The starting design was a nanobody (VHH) directed at an envelope glycoprotein from Clostridium, of which the sequence here may be a single domain.

Target sequence: MNGRYLINLIESYCNKNGNDINKVYEKLGTYYQDSYGTNIVMEMEEKGQHDIVHYLENKGQGFIDRYVALFNQYKNELK

Starting nanobody: EVQLVESGGRLVRTGGSLRLSCAASGFTSNTLYVGWFRQAPGKEREVVAAIFVAGGDTWHADFVKGRFTISRDNAKNTVYLQMNSLKPEDTAVYYCAALVLTGRLRLERYWGQGTQVTVSS

Predicted starting complex, target first:
Amino acid sequence: MNGRYLINLIESYCNKNGNDINKVYEKLGTYYQDSYGTNIVMEMEEKGQHDIVHYLENKGQGFIDRYVALFNQYKNELK
Amino acid sequence: EVQLVESGGRLVRTGGSLRLSCAASGFTSNTLYVGWFRQAPGKEREVVAAIFVAGGDTWHADFVKGRFTISRDNAKNTVYLQMNSLKPEDTAVYYCAALVLTGRLRLERYWGQGTQVTVSS
Repeated sequence: MNGRYLINLIESYCNKNGNDINKVYEKLGTYYQDSYGTNIVMEMEEKGQHDIVHYLENKGQGFIDRYVALFNQYKNELK
Repeated sequence: EVQLVESGGRLVRTGGSLRLSCAASGFTSNTLYVGWFRQAPGKEREVVAAIFVAGGDTWHADFVKGRFTISRDNAKNTVYLQMNSLKPEDTAVYYCAALVLTGRLRLERYWGQGTQVTVSS
């Protein structure tokens, strides 16, 4: 449901600040793994899923909220 | 175009070590990671380890933590999988793969040809 919101948030931040969006996705994945024990991109690989937005929406709002919180916590370190 | 060529697979004894190599070229700015998958006979292909291209962060599946280590030599465009403490259940074809993040945040995979690792008791 709100996976598009998360992706738009990250894309908007990267466009505004000139960040490499792949590096941002990489670092968020690592931060998520450090906090919750799994990497979303790698979990998608294990399940054969190809659409990040759809996958996040299927996992539920709590997973999206975790990512938004991590993004806001660490965004100044991603510069 | 992404090109991936694996090497180094062979027969080893239980408890042994082996290093796999993946010569990887043709990366775009959208290449997210290069990694290793494996497929044992009669089983689905499973991800083993990955190294992310932009920042160099690594990821390892729980079933190989402490035993396998992924690394990259940027000067040689080569990704390695160091495999220690090998067990018979590690027997599989190991594939190098690149994951590319395309438009609308879709993931596309490119695969090497595979290299056979056999661990004997």

All structures and outcomes were computed, and none was checked by experiment. Residues are numbered sequentially along each chain, not by an antibody scheme.

The nanobody sat on a largely helical surface. Its Tyr33, in CDR1, lay against target Val41, Met42 and Glu45, while its Ala50, Phe52 and Trp59 gathered around the same methionine. The CDR2 backbone from Ala54 to Asp57 hydrogen-bonded to target Glu26. In CDR3, Leu105 and Leu107 paired their backbones with target Ile52 and His50, Arg109 formed a salt bridge with target Glu45, and Arg104 lay near target Arg4.

## Design 1: position 109

Changing arginine 109 to serine was predicted to be tolerated, with no clear gain, so the start remained the working design. Serine replaced the salt bridge to target Glu45 with a hydrogen bond and lost the bond to target His50, suggesting that arginine's contacts were dispensable.

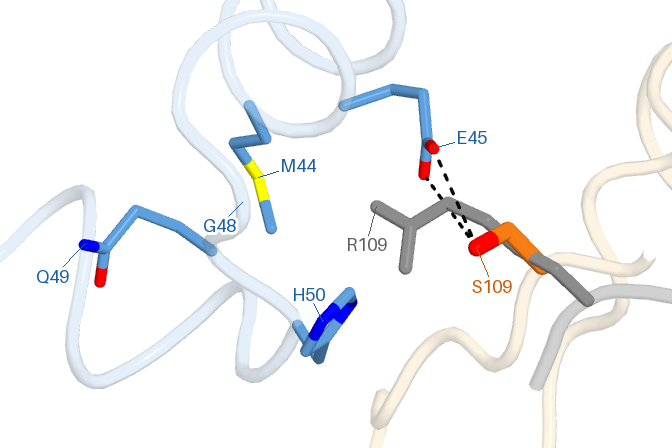
Arginine 109 to serine, with the old side chain gray, the new one orange, and target residues including Glu45 and His50 blue. Throughout, dashed lines are the polar contacts of just the one model drawn; a bond that most other predictions lack is treated as absent in the text.

## Design 2: position 104

Arginine 104 to asparagine ranked higher and was carried forward. Asparagine made no lasting contact, so the benefit probably came from removing a positive charge beside target Arg4. Binder Leu107 also gained a backbone hydrogen bond to target His50.

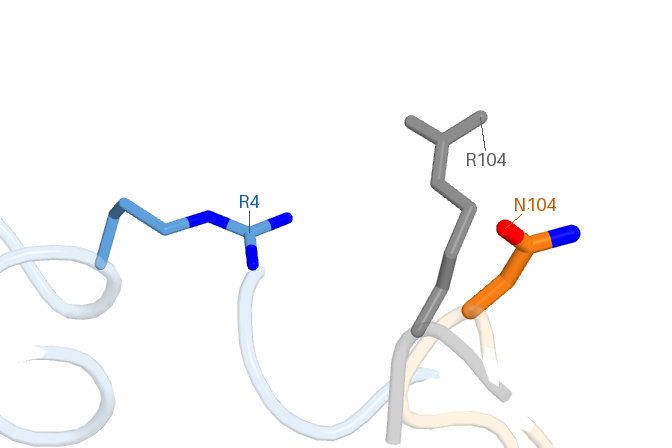
Arginine 104 to asparagine, beside target Arg4.

## Design 3: position 54

Alanine 54 to asparagine underperformed the new working design in silico. Asparagine hydrogen-bonded to target Glu26 but gave up alanine's contact with target Lys23, and binder Ser29 and Leu32 let go of target Asn22. The larger, polar group may have disturbed the loops' seating.

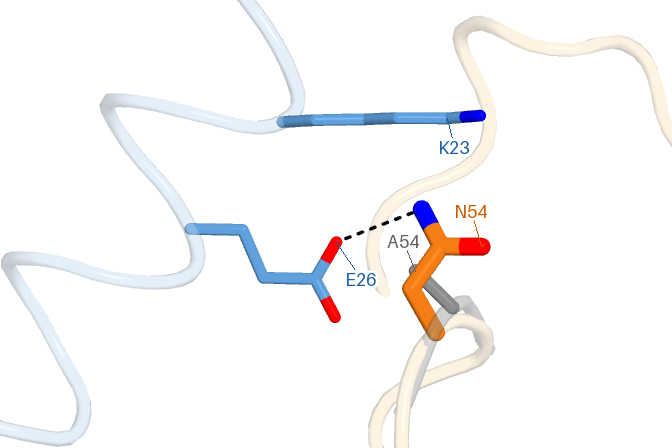
Alanine 54 to asparagine near target Lys23 and Glu26, with the old binder overlaid on the new pose.

## Design 4: positions 32 and 109

Together, leucine 32 to isoleucine and arginine 109 to lysine were predicted to destabilize the complex. Isoleucine touched target Val41 instead of Asn22, while lysine kept the salt bridge to target Glu45 but lost the bond to His50. This design alone could not separate their effects.

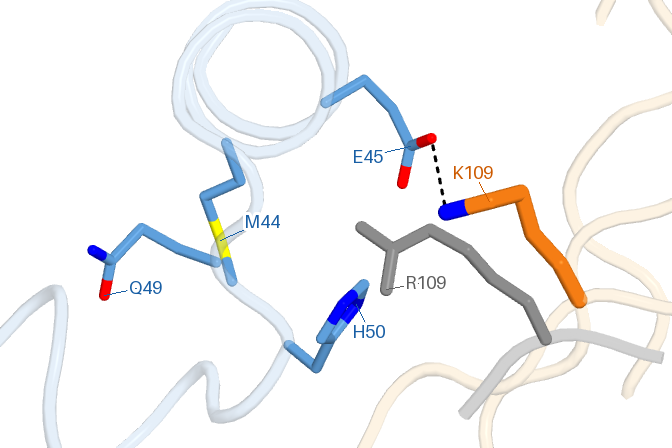
Arginine 109 to lysine, with target Glu45 and His50.

## Design 5: positions 50 and 109

Pairing alanine 50 to leucine with arginine 109 to glutamine ranked lower. The nanobody could not be placed reliably. Leucine may have crowded target Met42, where alanine had fitted, but neither change was tested alone.

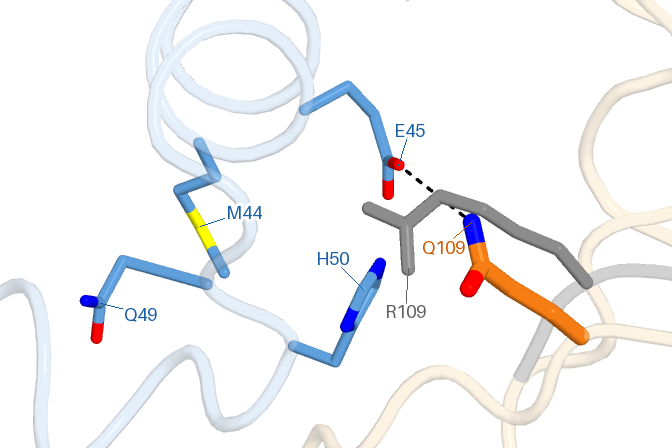
Arginine 109 to glutamine, with target Glu45 and His50.

## Design 6: position 57

Aspartate 57 to glycine was predicted to be damaging. Although close to the like charge of target Glu26, aspartate had bonded to it through the backbone, formed a salt bridge with target Lys27 and hydrogen-bonded to target Thr30. Glycine held none of these contacts, a loss that apparently outweighed any relief from repulsion.

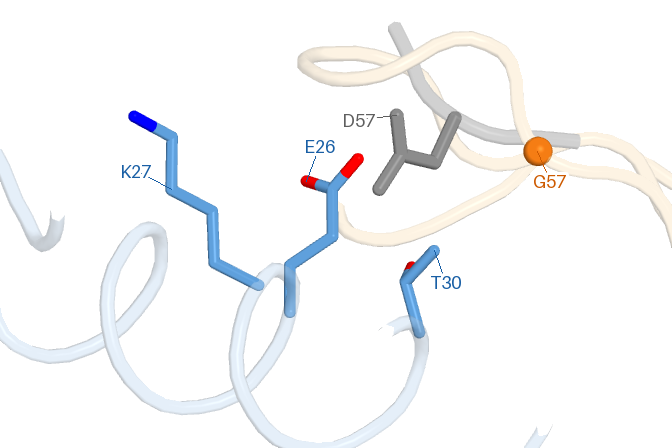
Aspartate 57 to glycine, beside target Glu26, Lys27 and Thr30.

## Design 7: position 107

The design carrying leucine 107 to isoleucine underperformed in silico. Backbone pairing with target His50 survived, but the side chain moved from target Met44 and Ile52 to Val41. Since the two residues are equal in size, the position of the branch probably mattered.

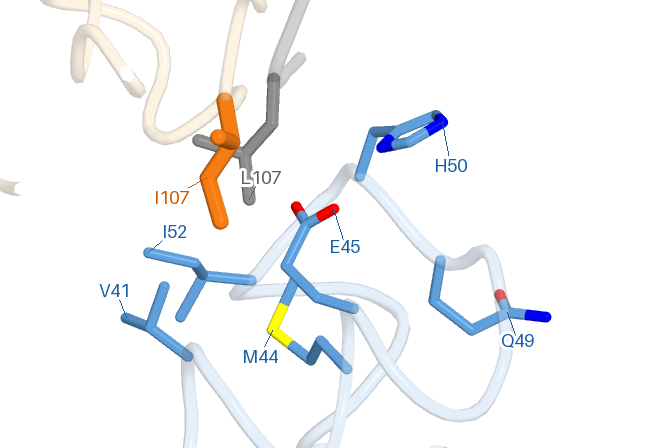
Leucine 107 to isoleucine, among target Val41, Met44, His50 and Ile52.

## Design 8: position 55

Glycine 55 to glutamine ranked below the working design. Glutamine kept its backbone bond to target Glu26 and also leaned against that residue, but binder Gly56 and Asp57 lost their backbone bonds to it. The turn may depend on glycine's conformational freedom.

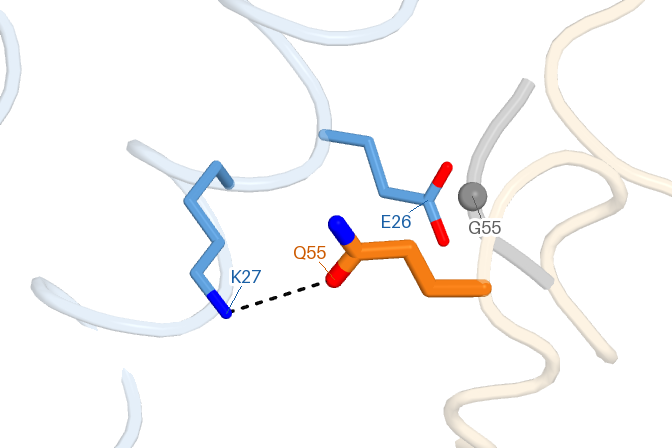
Glycine 55 to glutamine, near target Glu26 and Lys27.

## Design 9: position 54

Alanine 54 to serine was predicted to destabilize the complex. Serine only grazed target Lys23 and Glu26, and binder Gly55 lost its backbone bond to the latter. As with asparagine, a polar group seemed a poor substitute for alanine's methyl.

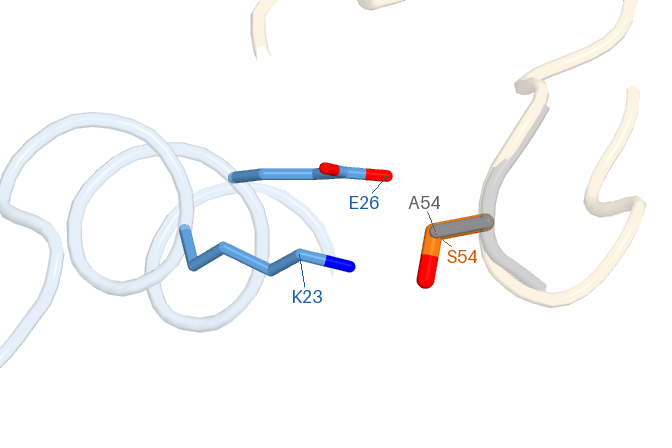
Alanine 54 to serine near target Lys23 and Glu26, with the old binder overlaid on the new pose.

## Design 10: position 109

Changing arginine 109 to tyrosine ranked lower. No dependable pose emerged, so contacts could not explain the result. Because serine had been tolerated, the ring's bulk was a likelier cause than the missing charge.

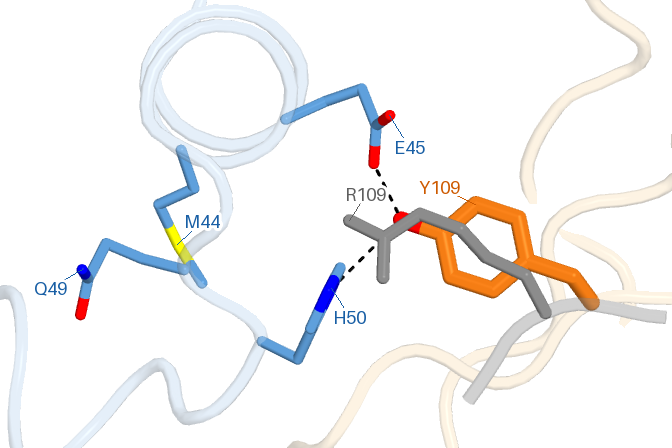
Arginine 109 to tyrosine, with target Glu45 and His50.

## Design 11: position 32

Leucine 32 to tryptophan was predicted to be damaging. Where leucine had touched target Asn22, tryptophan spread over target Tyr25, Glu26, Val41 and Ile52. Binder Tyr33 gained a bond to target Asn39 but lost its hold on Glu45, so the broader contact may have come at a neighbor's expense.

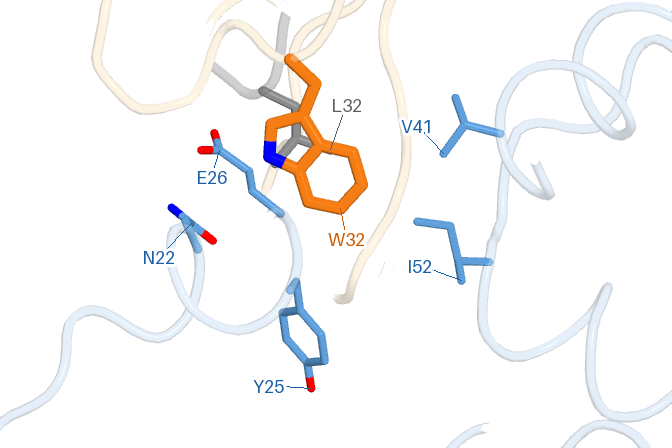
Leucine 32 to tryptophan, among target Asn22, Tyr25, Glu26, Val41 and Ile52.

## Design 12: positions 30 and 52

Asparagine 30 to serine, combined with phenylalanine 52 to tryptophan, underperformed in silico. Either residue at position 30 only brushed target Asn22. Tryptophan lost phenylalanine's contact with target Met42, and binder Ala54 lost its bond to target Glu26. The contact losses thus lay in CDR2, though neither change was isolated.

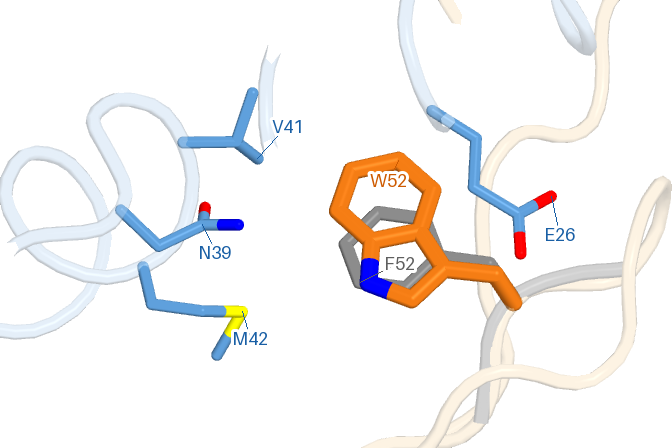
Phenylalanine 52 to tryptophan, with target Glu26, Val41 and Met42.

## Design 13: position 29

Serine 29 to threonine ranked about level and was not kept. Both residues bonded to target Asn22 through the backbone, which presumably left the added methyl with little influence.

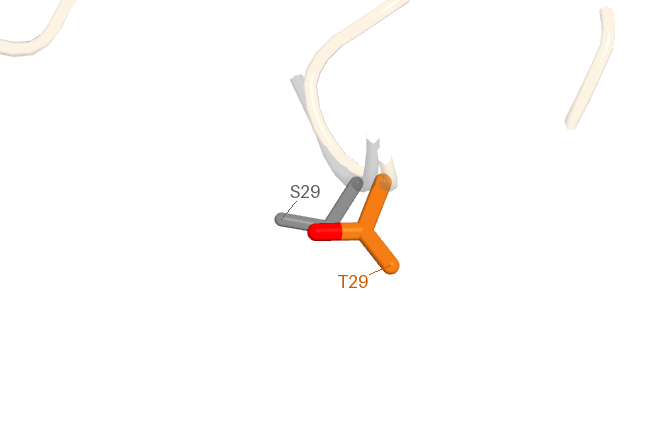
Serine 29 to threonine, with no target residue near enough to draw.

## Design 14: position 33

Tyrosine 33 to lysine was predicted to be severely damaging. Tyrosine had covered target Val41, Met42 and Glu45 and hydrogen-bonded to that glutamate; with lysine, the nanobody's placement became uncertain. A flexible, charged chain probably could not replace a ring on this partly hydrophobic patch, even with an acid nearby.

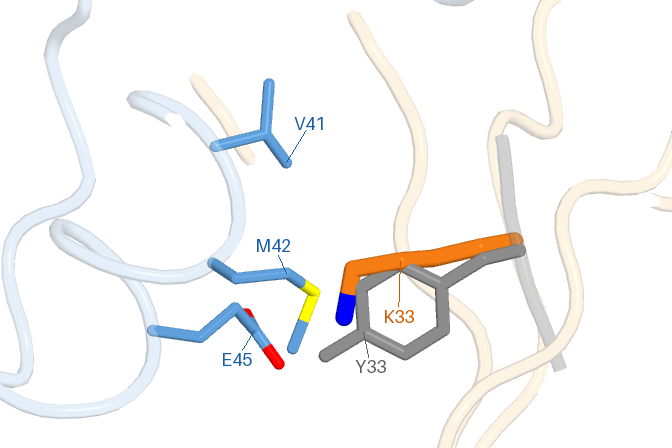
Tyrosine 33 to lysine, with target Val41, Met42 and Glu45.

## Design 15: position 32

On its own, leucine 32 to isoleucine ranked lower. The contact with target Asn22 disappeared without a steady replacement, perhaps because branching next to the backbone fitted poorly. This change could therefore have accounted for the outcome of design 4.

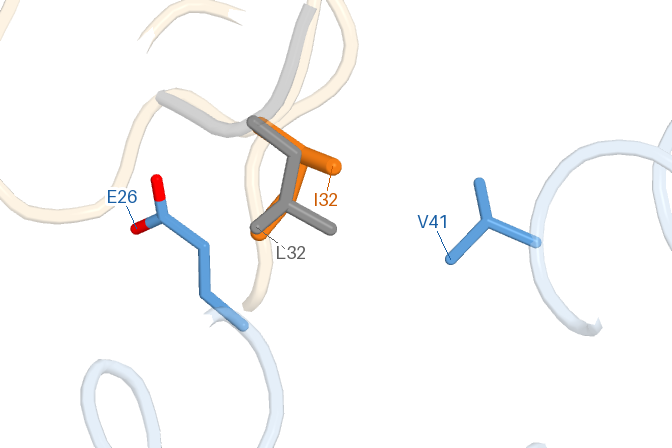
Leucine 32 to isoleucine near target Glu26 and Val41, with the old binder overlaid on the new pose.

## Design 16: positions 52 and 105

Phenylalanine 52 to lysine and leucine 105 to threonine were together predicted to stabilize the complex greatly, and both entered the working design. Lysine traded packing against target Glu26, Val41 and Met42 for a hydrogen bond to target Thr30. Threonine kept the backbone pairing with target Ile52 and the contact with Val53, exchanged target Ile7 for Tyr25, and added a hydrogen bond to target Asp51.

The pose also shifted: binder Ser29 moved from target Asn22 to Lys23, binder Leu32 moved to target Glu26, and binder Tyr33 bonded to target Asn39 instead of Glu45. Polar side chains finding polar partners may have favored this seating, but neither change could be credited separately.

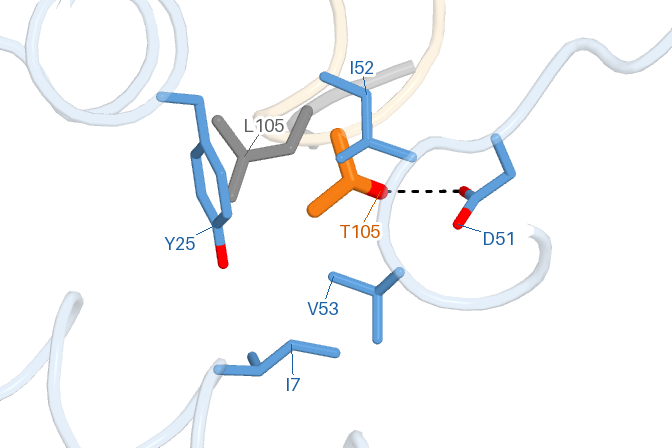
Leucine 105 to threonine among target Ile7, Tyr25, Asp51, Ile52 and Val53, with the old binder overlaid on the new pose.

## Design 17: position 109

Arginine 109 to aspartate was predicted to be tolerated, ranking about level, and was not adopted. It put a like charge beside target Glu45 and gave up arginine's bonds to target Gln49 and His50, while binder Leu107 gained a backbone bond to that histidine. These contacts did not explain why charge reversal cost so little.

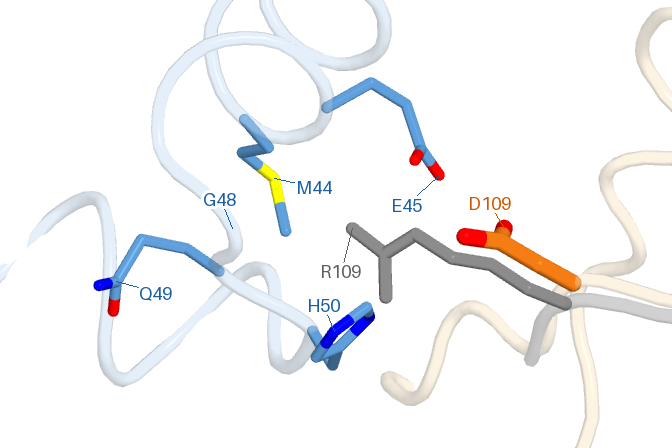
Arginine 109 to aspartate, with target Glu45, Gln49 and His50.

## Design 18: position 104

Asparagine 104 to glycine outperformed the working design in silico and was carried forward. Glycine kept the backbone bond to target Asn22 while losing contact with target Ile21. No new contact explained the gain, though glycine may have eased strain in the loop.

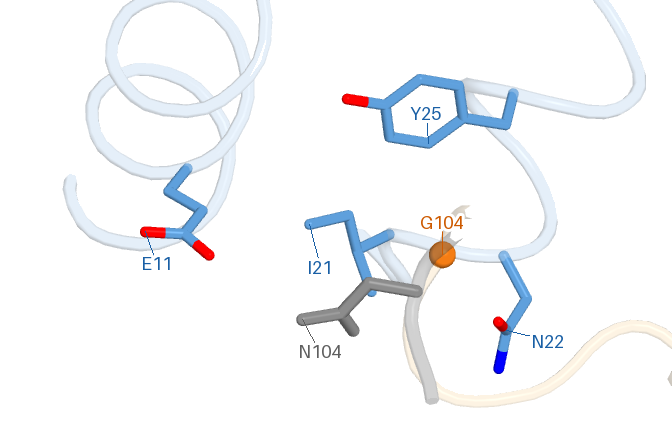
Asparagine 104 to glycine, near target Ile21 and Asn22.

## Design 19: position 106

Arginine 106 to lysine left the ranking essentially unchanged, and arginine stayed. Both residues only skimmed target His50 and Asp51, so the exchange probably had little to disturb.

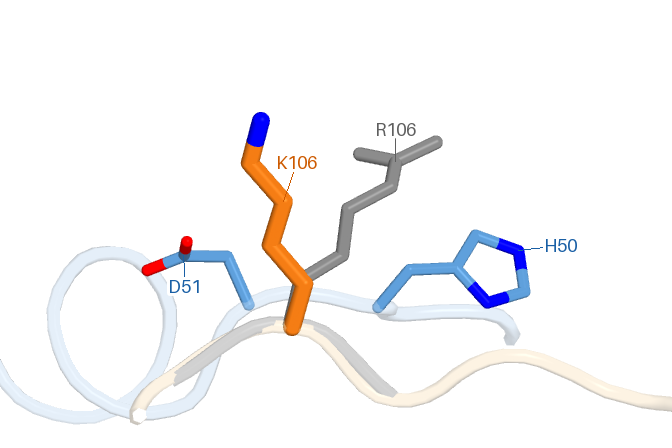
Arginine 106 to lysine, beside target His50 and Asp51.

## What the predictions favored

Design 18 was the best overall, ranking far above the start with a confidently predicted interface. Relative to the start, it carried phenylalanine 52 to lysine, arginine 104 to glycine and leucine 105 to threonine.

Final nanobody: EVQLVESGGRLVRTGGSLRLSCAASGFTSNTLYVGWFRQAPGKEREVVAAIKVAGGDTWHADFVKGRFTISRDNAKNTVYLQMNSLKPEDTAVYYCAALVLTGGTRLERYWGQGTQVTVSS

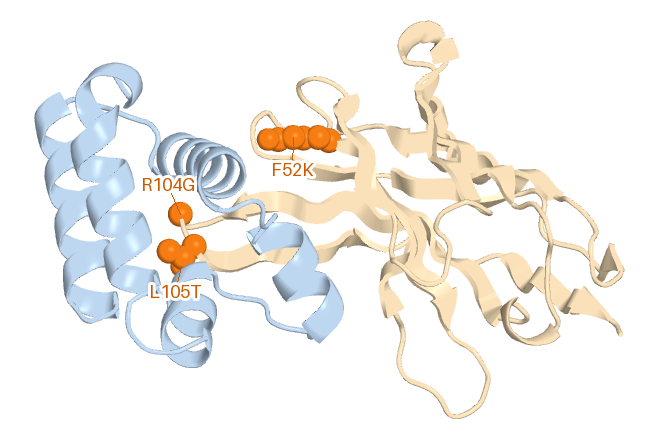
The whole final complex, with the target pale blue, the binder pale orange and side chains that differ from the start as orange spheres.

The predictions favored a hydrophobic center, with binder Tyr33 over target Val41 and Met42, supported by binder Ala50 and Trp59, and with CDR3 backbone pairing to target His50 and Ile52. Around that center, they favored binder Lys52 and Thr105 as a pair, bonding to target Thr30 and Asp51. Binder position 104 did best small and uncharged, without an arginine facing target Arg4.

In the earlier pose, the predictions also preferred the binder's leucines at 32 and 107, alanine at 54, glycine at 55 and aspartate at 57; these were not retested after the shift. Binder positions 29 and 106 accepted conservative changes, and 109 did not need a positive charge. The changes to avoid were lysine at 33 above all, then isoleucine for either leucine, large rings at 32 or 109, larger polar residues at 54 or 55, and loss of the side chain at 57.